The target was acylphosphatase from Bacillaceae: MKKHVHMIVDGRVQGVGFRHYTQLKAMECSINGWVRNRDNQKVEIDAEGEESNIQKFIEEIKKGPSPFASVSNVEVKVVNTPSHTHSFRVKYS

The starting minibinder was: SEEEFQRELLAILNQPPSDRIIKDVMRLLEKYEVPLTDHERKTLEVMLTNHIETKREKSPAAAENLREIMYVATVLYRRARRLREAAAQ

This is the structural model for those sequences.
């Protein structure tokens, strides 16, 4: 069963390689979507994949890539519509 | 020295976009004895691939990617230096 989630990540997560870590983990977990920086020093993620893969992906995001970045909080919201994505991309500001 | 490492890395990242950039960065890390875990290597390779792509597209994101690579590589360089300094004491 596919899940589509929207995530907001807090911490020291901008300018430190976190978006590329996110892209790597999405590829490893077979997740489609995108990641981008937000204005308020947070990172925004759109992620869709099989339910078990989504849960694994969320746990990897919570871990973060020590020593470059540190994650202090992850908000997850289920999106009830398909995303129609076939890859995982870093969006630049 | 850290300044020499950073100067050499910057020169590589400013090369014309090609997969040679990835090879040259990895060779530089080996030259300065900067060890990488498998995870760190894969993350850096993704960063370098995106840098190359954004340079090919002539996107302003290439400068952003360059700064992030400089940061991550410098963190790893400093870790390696601290480990060597600790072993010498």
């Amino acid at each position: 069963m596919k899940k589509h989630v929207h995530m907001i990540v807090d911490g020291r997560v901008q300018g430190v390689g976190f978006r590329h870590y996110t892209q790597l983990k999405a590829m490893e977990c077979s997740i489609n979507g995108w990641v981008r920086n937000r204005d308020n020093q947070k990172v925004e993620i759109d992620a869709e994949g099989e339910e078990s893969n989504i849960q694994k992906f969320i746990e990897e995001i919570k871990k973060g890539p020590s020593p470059f970045a540190s994650v202090s909080n992850v908000e997850v919201k289920v999106v009830n519509t398909p995303s129609h994505t076939h890859s995982f991309r870093v969006k630049y500001s | 020295s850290e300044e020499e490492f950073q100067r050499e890395l910057l020169a590589i990242l400013n090369q014309p976009p090609s997969d040679r950039i990835i090879k040259d960065v990895m060779r530089l890390l080996e030259k300065y004895e900067v060890p990488l875990t498998d995870h760190e290597r894969k993350t850096l390779e993704v960063m370098l691939t995106n840098h190359i792509e954004t340079k090919r597209e002539k996107s302003p994101a290439a400068a952003e990617n360059l700064r992030e690579i400089m940061y991550v590589a410098t963190v790893l360089y400093r870790r390696a230096r601290r480990l060597r300094e600790a072993a010498a004491q």

Every structure and effect on binding here was a computed best guess, not a measurement.

The first mutant combined His39Tyr, Ala61Phe, Val75Phe and Leu76Met. Binder His39 had grazed target Leu24, Lys25 and Pro65, Ala61 had rested on target Tyr92, and the other two on target Phe68. The predicted interaction was weakened relative to the starting design, our baseline. Tyr39 gained hydrogen bonds to target Lys25 and Glu28, but binder Tyr71 lost hold of Phe68, perhaps crowded by the larger Phe75.

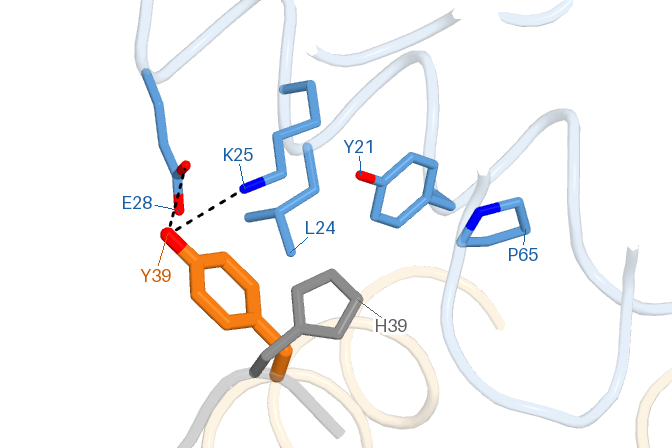
His39Tyr near target Leu24, Lys25 and Glu28, with the old side chain gray, the new orange and the target blue. Here and below, any dashes link polar atoms that lie close in one sampled model; a bond that most other predictions lack is treated as absent in the text.

Next came Lys55Leu, at a helix 3 position with no lasting target contact. The computed outcome was essentially no change, so the baseline stayed. Leucine also made no stable contact, which probably explained the indifference.

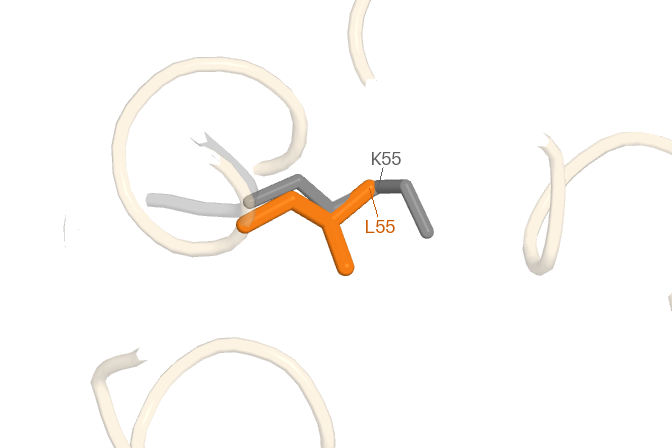
Lys55Leu, with no target residue close enough to draw.

Met47Glu replaced a helix 3 side chain lying against target Gly17 and His20. When the binder carried it, predicted affinity fell steeply. No reliable binding arrangement emerged, plausibly because burying a charge where methionine had fitted was costly.

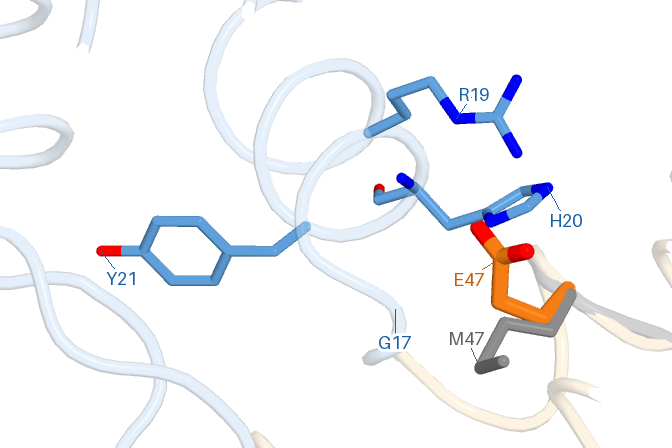
Met47Glu overlaid on the baseline pose, near target Gly17 and His20.

Asn65Asp and Val72Phe altered helix 4, where the old residues met target Tyr92 and Phe68, respectively. Under this mutant, the modelled interaction was disfavoured. Asp65 kept the hydrogen bond to Tyr92 but stopped packing against it, while Phe72 still touched Phe68. Contacts with target Tyr21 and Pro67 were lost elsewhere, so the added charge or bulk may have shifted the fit.

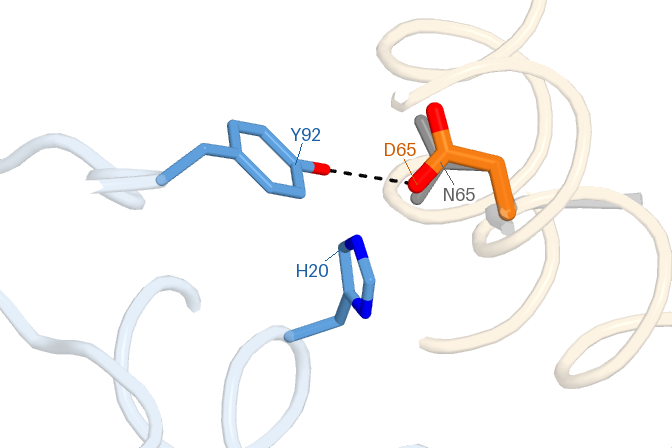
Asn65Asp beside target His20 and Tyr92.

Lys42Leu, Met47Leu, Glu64Asp and Glu68Leu came together. Binder Lys42 had leaned on target Leu24, both glutamates had formed salt bridges with target Arg19, and Glu68 had hydrogen-bonded to target Gly15 and His20. This mutant performed far worse than the baseline in prediction. It could not be placed with confidence; leucine's inability to replace Glu68's polar bonds was one possible cause.

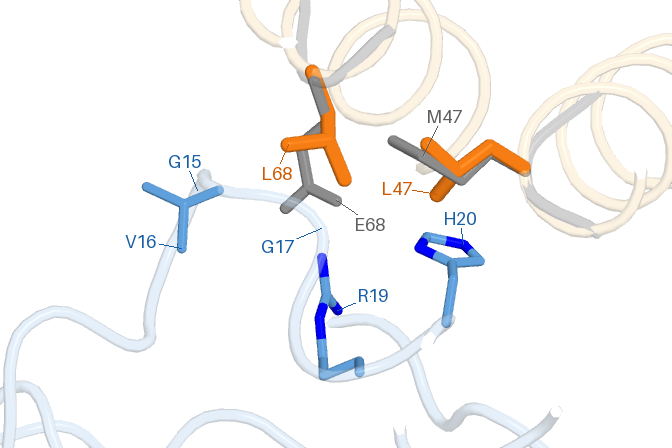
Glu68Leu and Met47Leu overlaid on the baseline pose, near target Gly15, Arg19 and His20.

Another mutant carried Glu40Tyr, Met47Phe, Glu68Phe and Leu76Ile. Binder Glu40 had brushed target Pro67 and Phe68, and Leu76 had rested on the latter. Its expected affinity trailed the baseline's by a wide margin. No dependable complex emerged, perhaps because rings at 47 and 68 were too bulky beside the target's Gly15 to Gly17 loop.

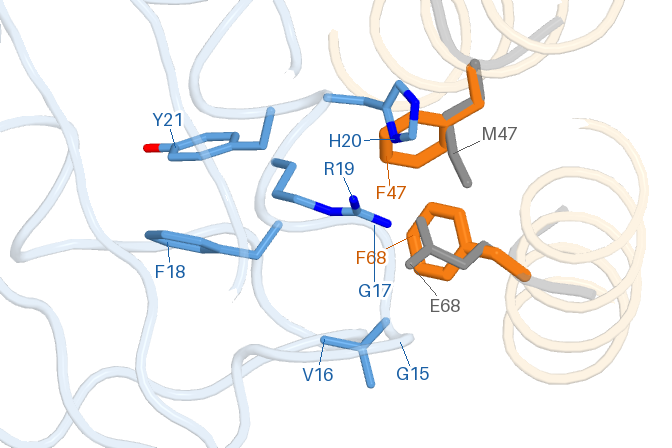
Glu68Phe and Met47Phe overlaid on the baseline pose, near target Gly17, Arg19 and His20.

Met47His, Asn50Thr, Glu64Asn and Glu68Ile changed the residues around target Arg19 and His20, including Asn50, which had hydrogen-bonded to target His20 and Gln23. The predicted interaction was greatly weakened. The binder's placement became uncertain, conceivably because so much of the polar network went at once.

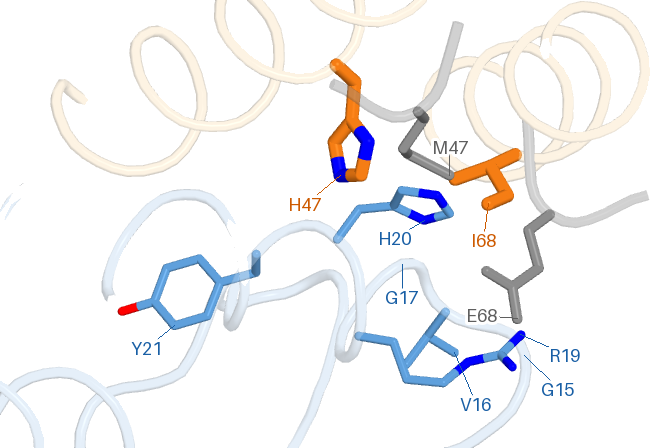
Glu68Ile and Met47His near target Gly17, Arg19 and His20.

Then Met47Tyr was paired with Leu76Met, changing residues that had touched target Gly17 and His20, and target Phe68, respectively. The computed outcome was a sharp decline. Without a trustworthy pose, one could only suspect that rigid tyrosine fitted poorly where methionine could bend.

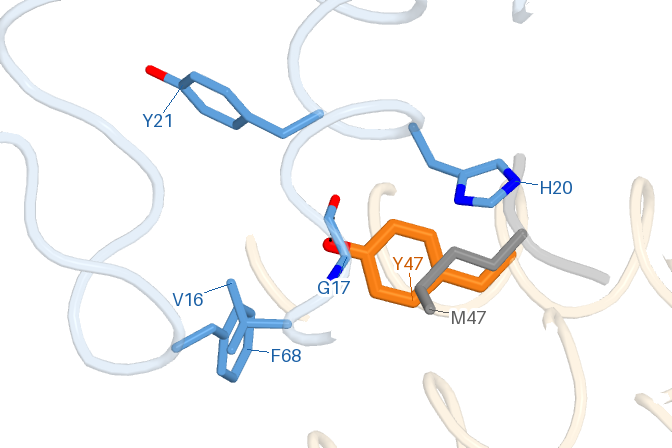
Met47Tyr near target Gly17, His20 and Tyr21.

Asn65Gln lengthened a side chain that had packed against and hydrogen-bonded to target Tyr92. With it, predicted affinity held roughly steady, and the baseline was retained. Glutamine kept those contacts and reached target His20, but binder Asn50 and Glu68 lost their hydrogen bonds to that histidine, suggesting an even trade.

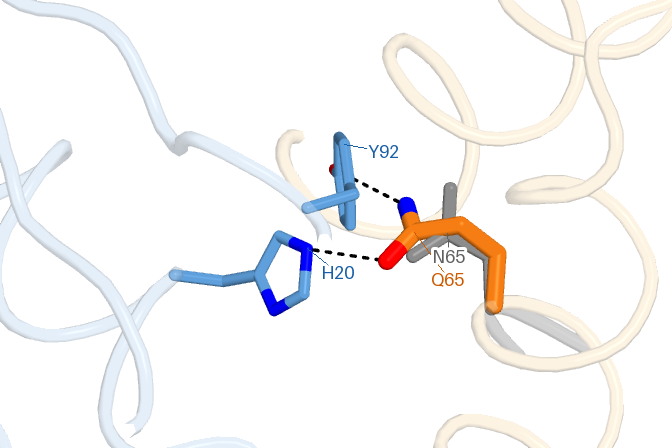
Asn65Gln beside target His20 and Tyr92.

Tyr71Leu replaced a helix 4 ring that had lain against target Val16 and Phe68, hydrogen-bonding to target Arg12 and the Phe68 backbone. The modelled interaction was strongly disfavoured. Leucine merely skimmed target Gly15, apparently lacking both the reach and the hydroxyl this site called for.

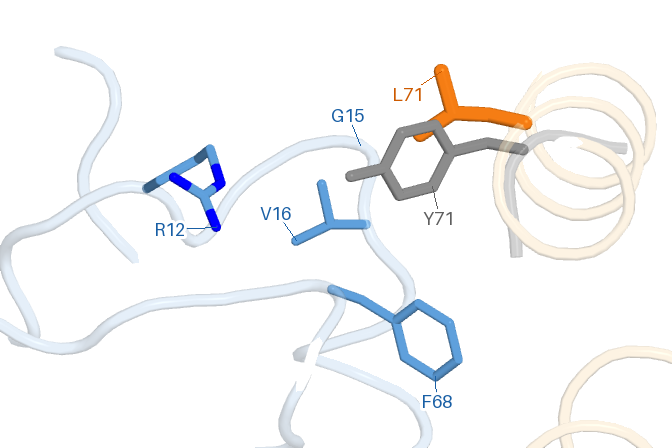
Tyr71Leu among target Arg12, Gly15, Val16 and Phe68.

Glu40Asp, Asn50Gln, Ala61Ile and Tyr71Phe changed residues whose target partners included Pro67, Gln23, Tyr92 and Arg12, respectively. This mutant was predicted to perform much worse than the baseline. Phe71 kept only target Val16, and Gln50 touched target His20 without hydrogen bonding. The missing polar bonds probably mattered, though no single substitution could be blamed.

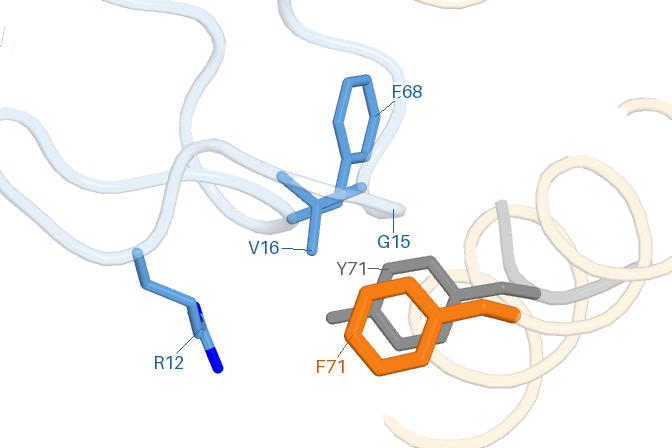
Tyr71Phe among target Arg12, Val16 and Phe68.

Met47Lys was then combined with Thr54Met, Val72Ile and Val75Ser. Binder Thr54 had contacted target Tyr92, and both valines target Phe68. Computed affinity lagged far behind the baseline's. No convincing arrangement was found; a charge at 47 or lost hydrophobic surface at 75 could have contributed.

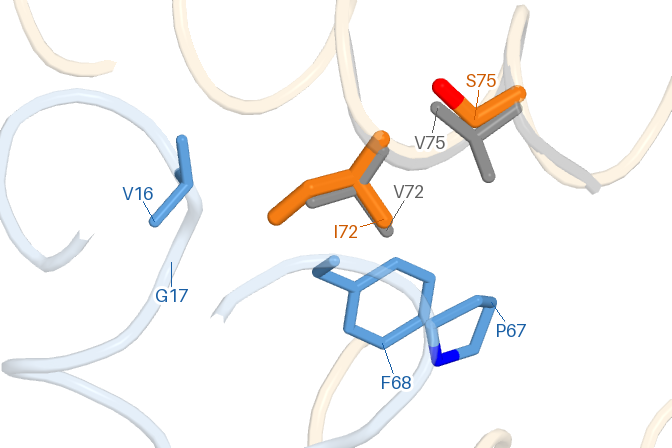
Val72Ile and Val75Ser overlaid on the baseline pose, near target Pro67 and Phe68.

Arg20Glu and Glu40Arg reversed two charges. Binder Arg20, in helix 2, had no regular target partner, and Glu40 had only grazed target Pro67 and Phe68. The predicted interaction was strengthened, and this mutant became the baseline. Arg40 donated a hydrogen bond to the target's Ser66 backbone, which may have helped, although neither substitution was tested alone.

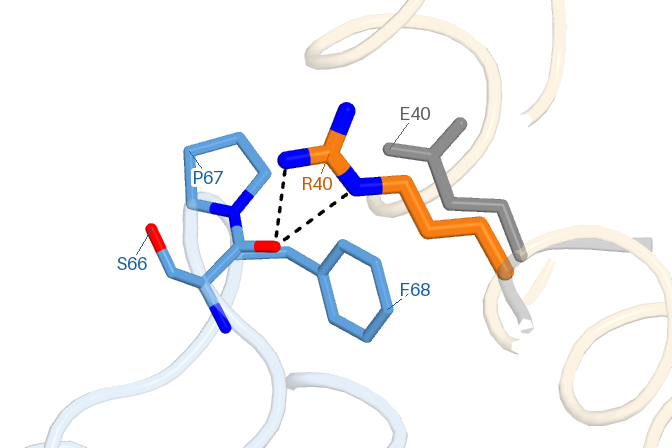
Glu40Arg beside target Ser66, Pro67 and Phe68.

On that background came Leu66Gln, at a helix 4 position without persistent target contact. The computed outcome was an improvement, and it was carried forward. Gln66 did not engage the target either. Binder Glu68 regained hydrogen bonds to target Gly15 and His20, lost in the previous step, so any effect was presumably indirect.

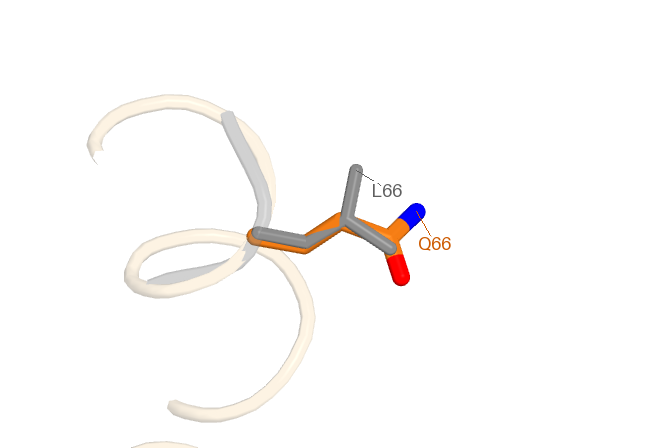
Leu66Gln, with no target residue near enough to show.

Asn14Leu and Arg40Glu changed a helix 1 residue with no settled target contact and the arginine bonded to target Ser66. When the binder carried both, expected affinity fell. Glu40 lay against target Phe68 instead; losing the backbone bond may have hurt, but Leu14 could also have been responsible.

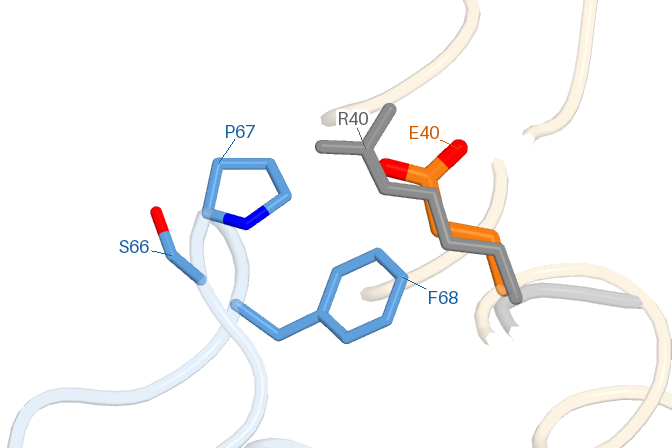
Arg40Glu beside target Ser66, Pro67 and Phe68.

Arg40Glu was also tried with Glu33Lys, His39Glu and His51Tyr. Binder His39 had lightly touched target Leu24 and Lys25, while Glu33 and His51 had no consistent target partners. The modelled interaction was favoured, and all four substitutions entered the baseline. Glu40 again met target Phe68. Glu39 packed against target Tyr21 and formed a salt bridge with Lys25, while binder Lys42 paired with target Glu28. These pairings plausibly outweighed the lost Ser66 bond and Glu39's closeness to the like-charged target Glu60.

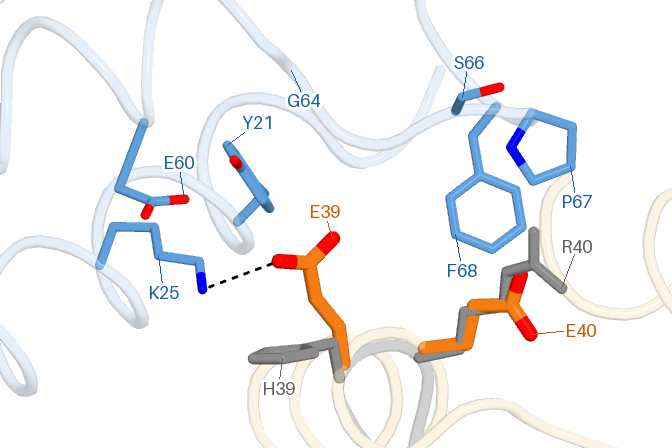
His39Glu and Arg40Glu near target Tyr21, Lys25, Glu60 and Phe68.

Asn50Gln, now alone, extended the amide that had hydrogen-bonded to target His20 and Gln23. In prediction, this mutant performed worse than the baseline. Gln50 still touched His20 but exchanged those bonds for a link to target Tyr92, suggesting that the shorter amide was better positioned.

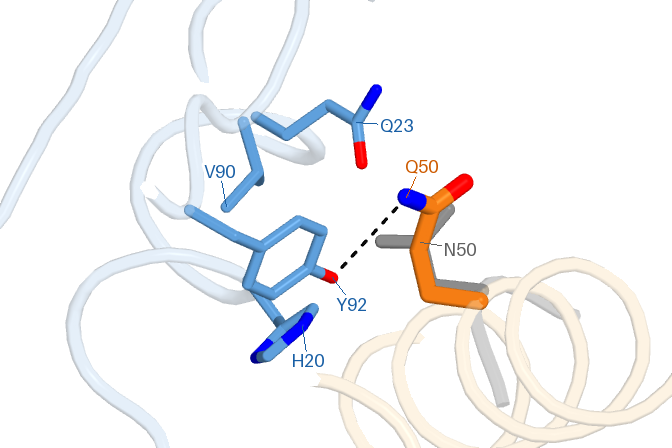
Asn50Gln among target His20, Gln23 and Tyr92.

Met47Ser and Glu64Arg replaced the residue covering target Gly17 and His20 and a salt-bridge partner of target Arg19. Predicted affinity fell far short of the baseline's. Ser47 hydrogen-bonded to His20 but no longer reached Gly17, and Arg64 only brushed target Tyr92. Lost packing and the broken salt bridge were both likely contributors.

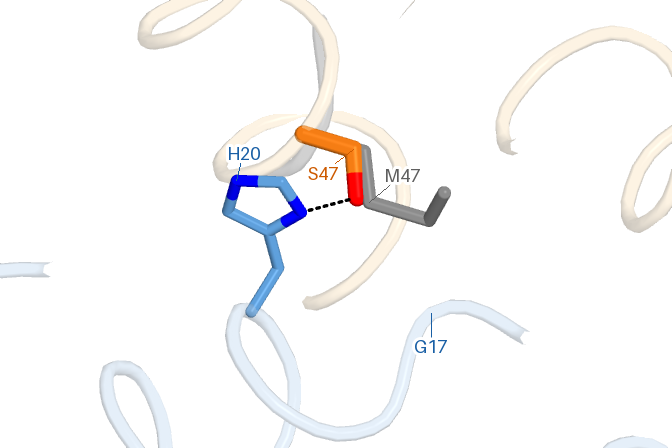
Met47Ser beside target Gly17 and His20.

The best design overall, predicted to bind far better than the start and with a confidently modelled interface, carried Arg20Glu, Glu33Lys, His39Glu, His51Tyr and Leu66Gln: SEEEFQRELLAILNQPPSDEIIKDVMRLLEKYKVPLTDEERKTLEVMLTNYIETKREKSPAAAENQREIMYVATVLYRRARRLREAAAQ

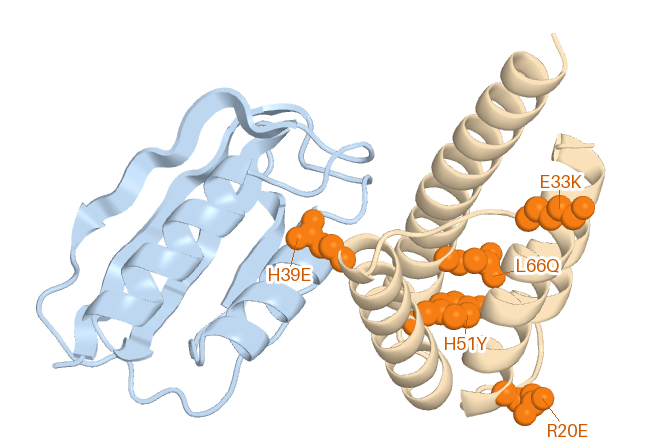
The final complex, with the target pale blue, the binder pale orange and side chains that differ from the start as orange spheres.

So what did this target want? The predictions favoured an interface carried by binder helices 3 and 4. Single substitutions supported flexible, nonpolar Met47 against target Gly17 and His20, the short amide of Asn50 at target His20 and Gln23, and the ring and hydroxyl of Tyr71 at target Arg12, Val16 and Phe68. Combined substitutions suggested, less firmly, keeping binder Glu64 and Glu68 by target Arg19, compact valines at 72 and 75 by target Phe68 and Pro67, and binder Glu39 and Lys42 opposite target Lys25 and Glu28.

The things to avoid were a charge at 47, where every mutant tried fared badly, a longer amide at 50, and the loss of tyrosine at 71 or of the acids facing Arg19. The predicted gains came with this core left intact, from changes at its edge and at positions outside direct contact.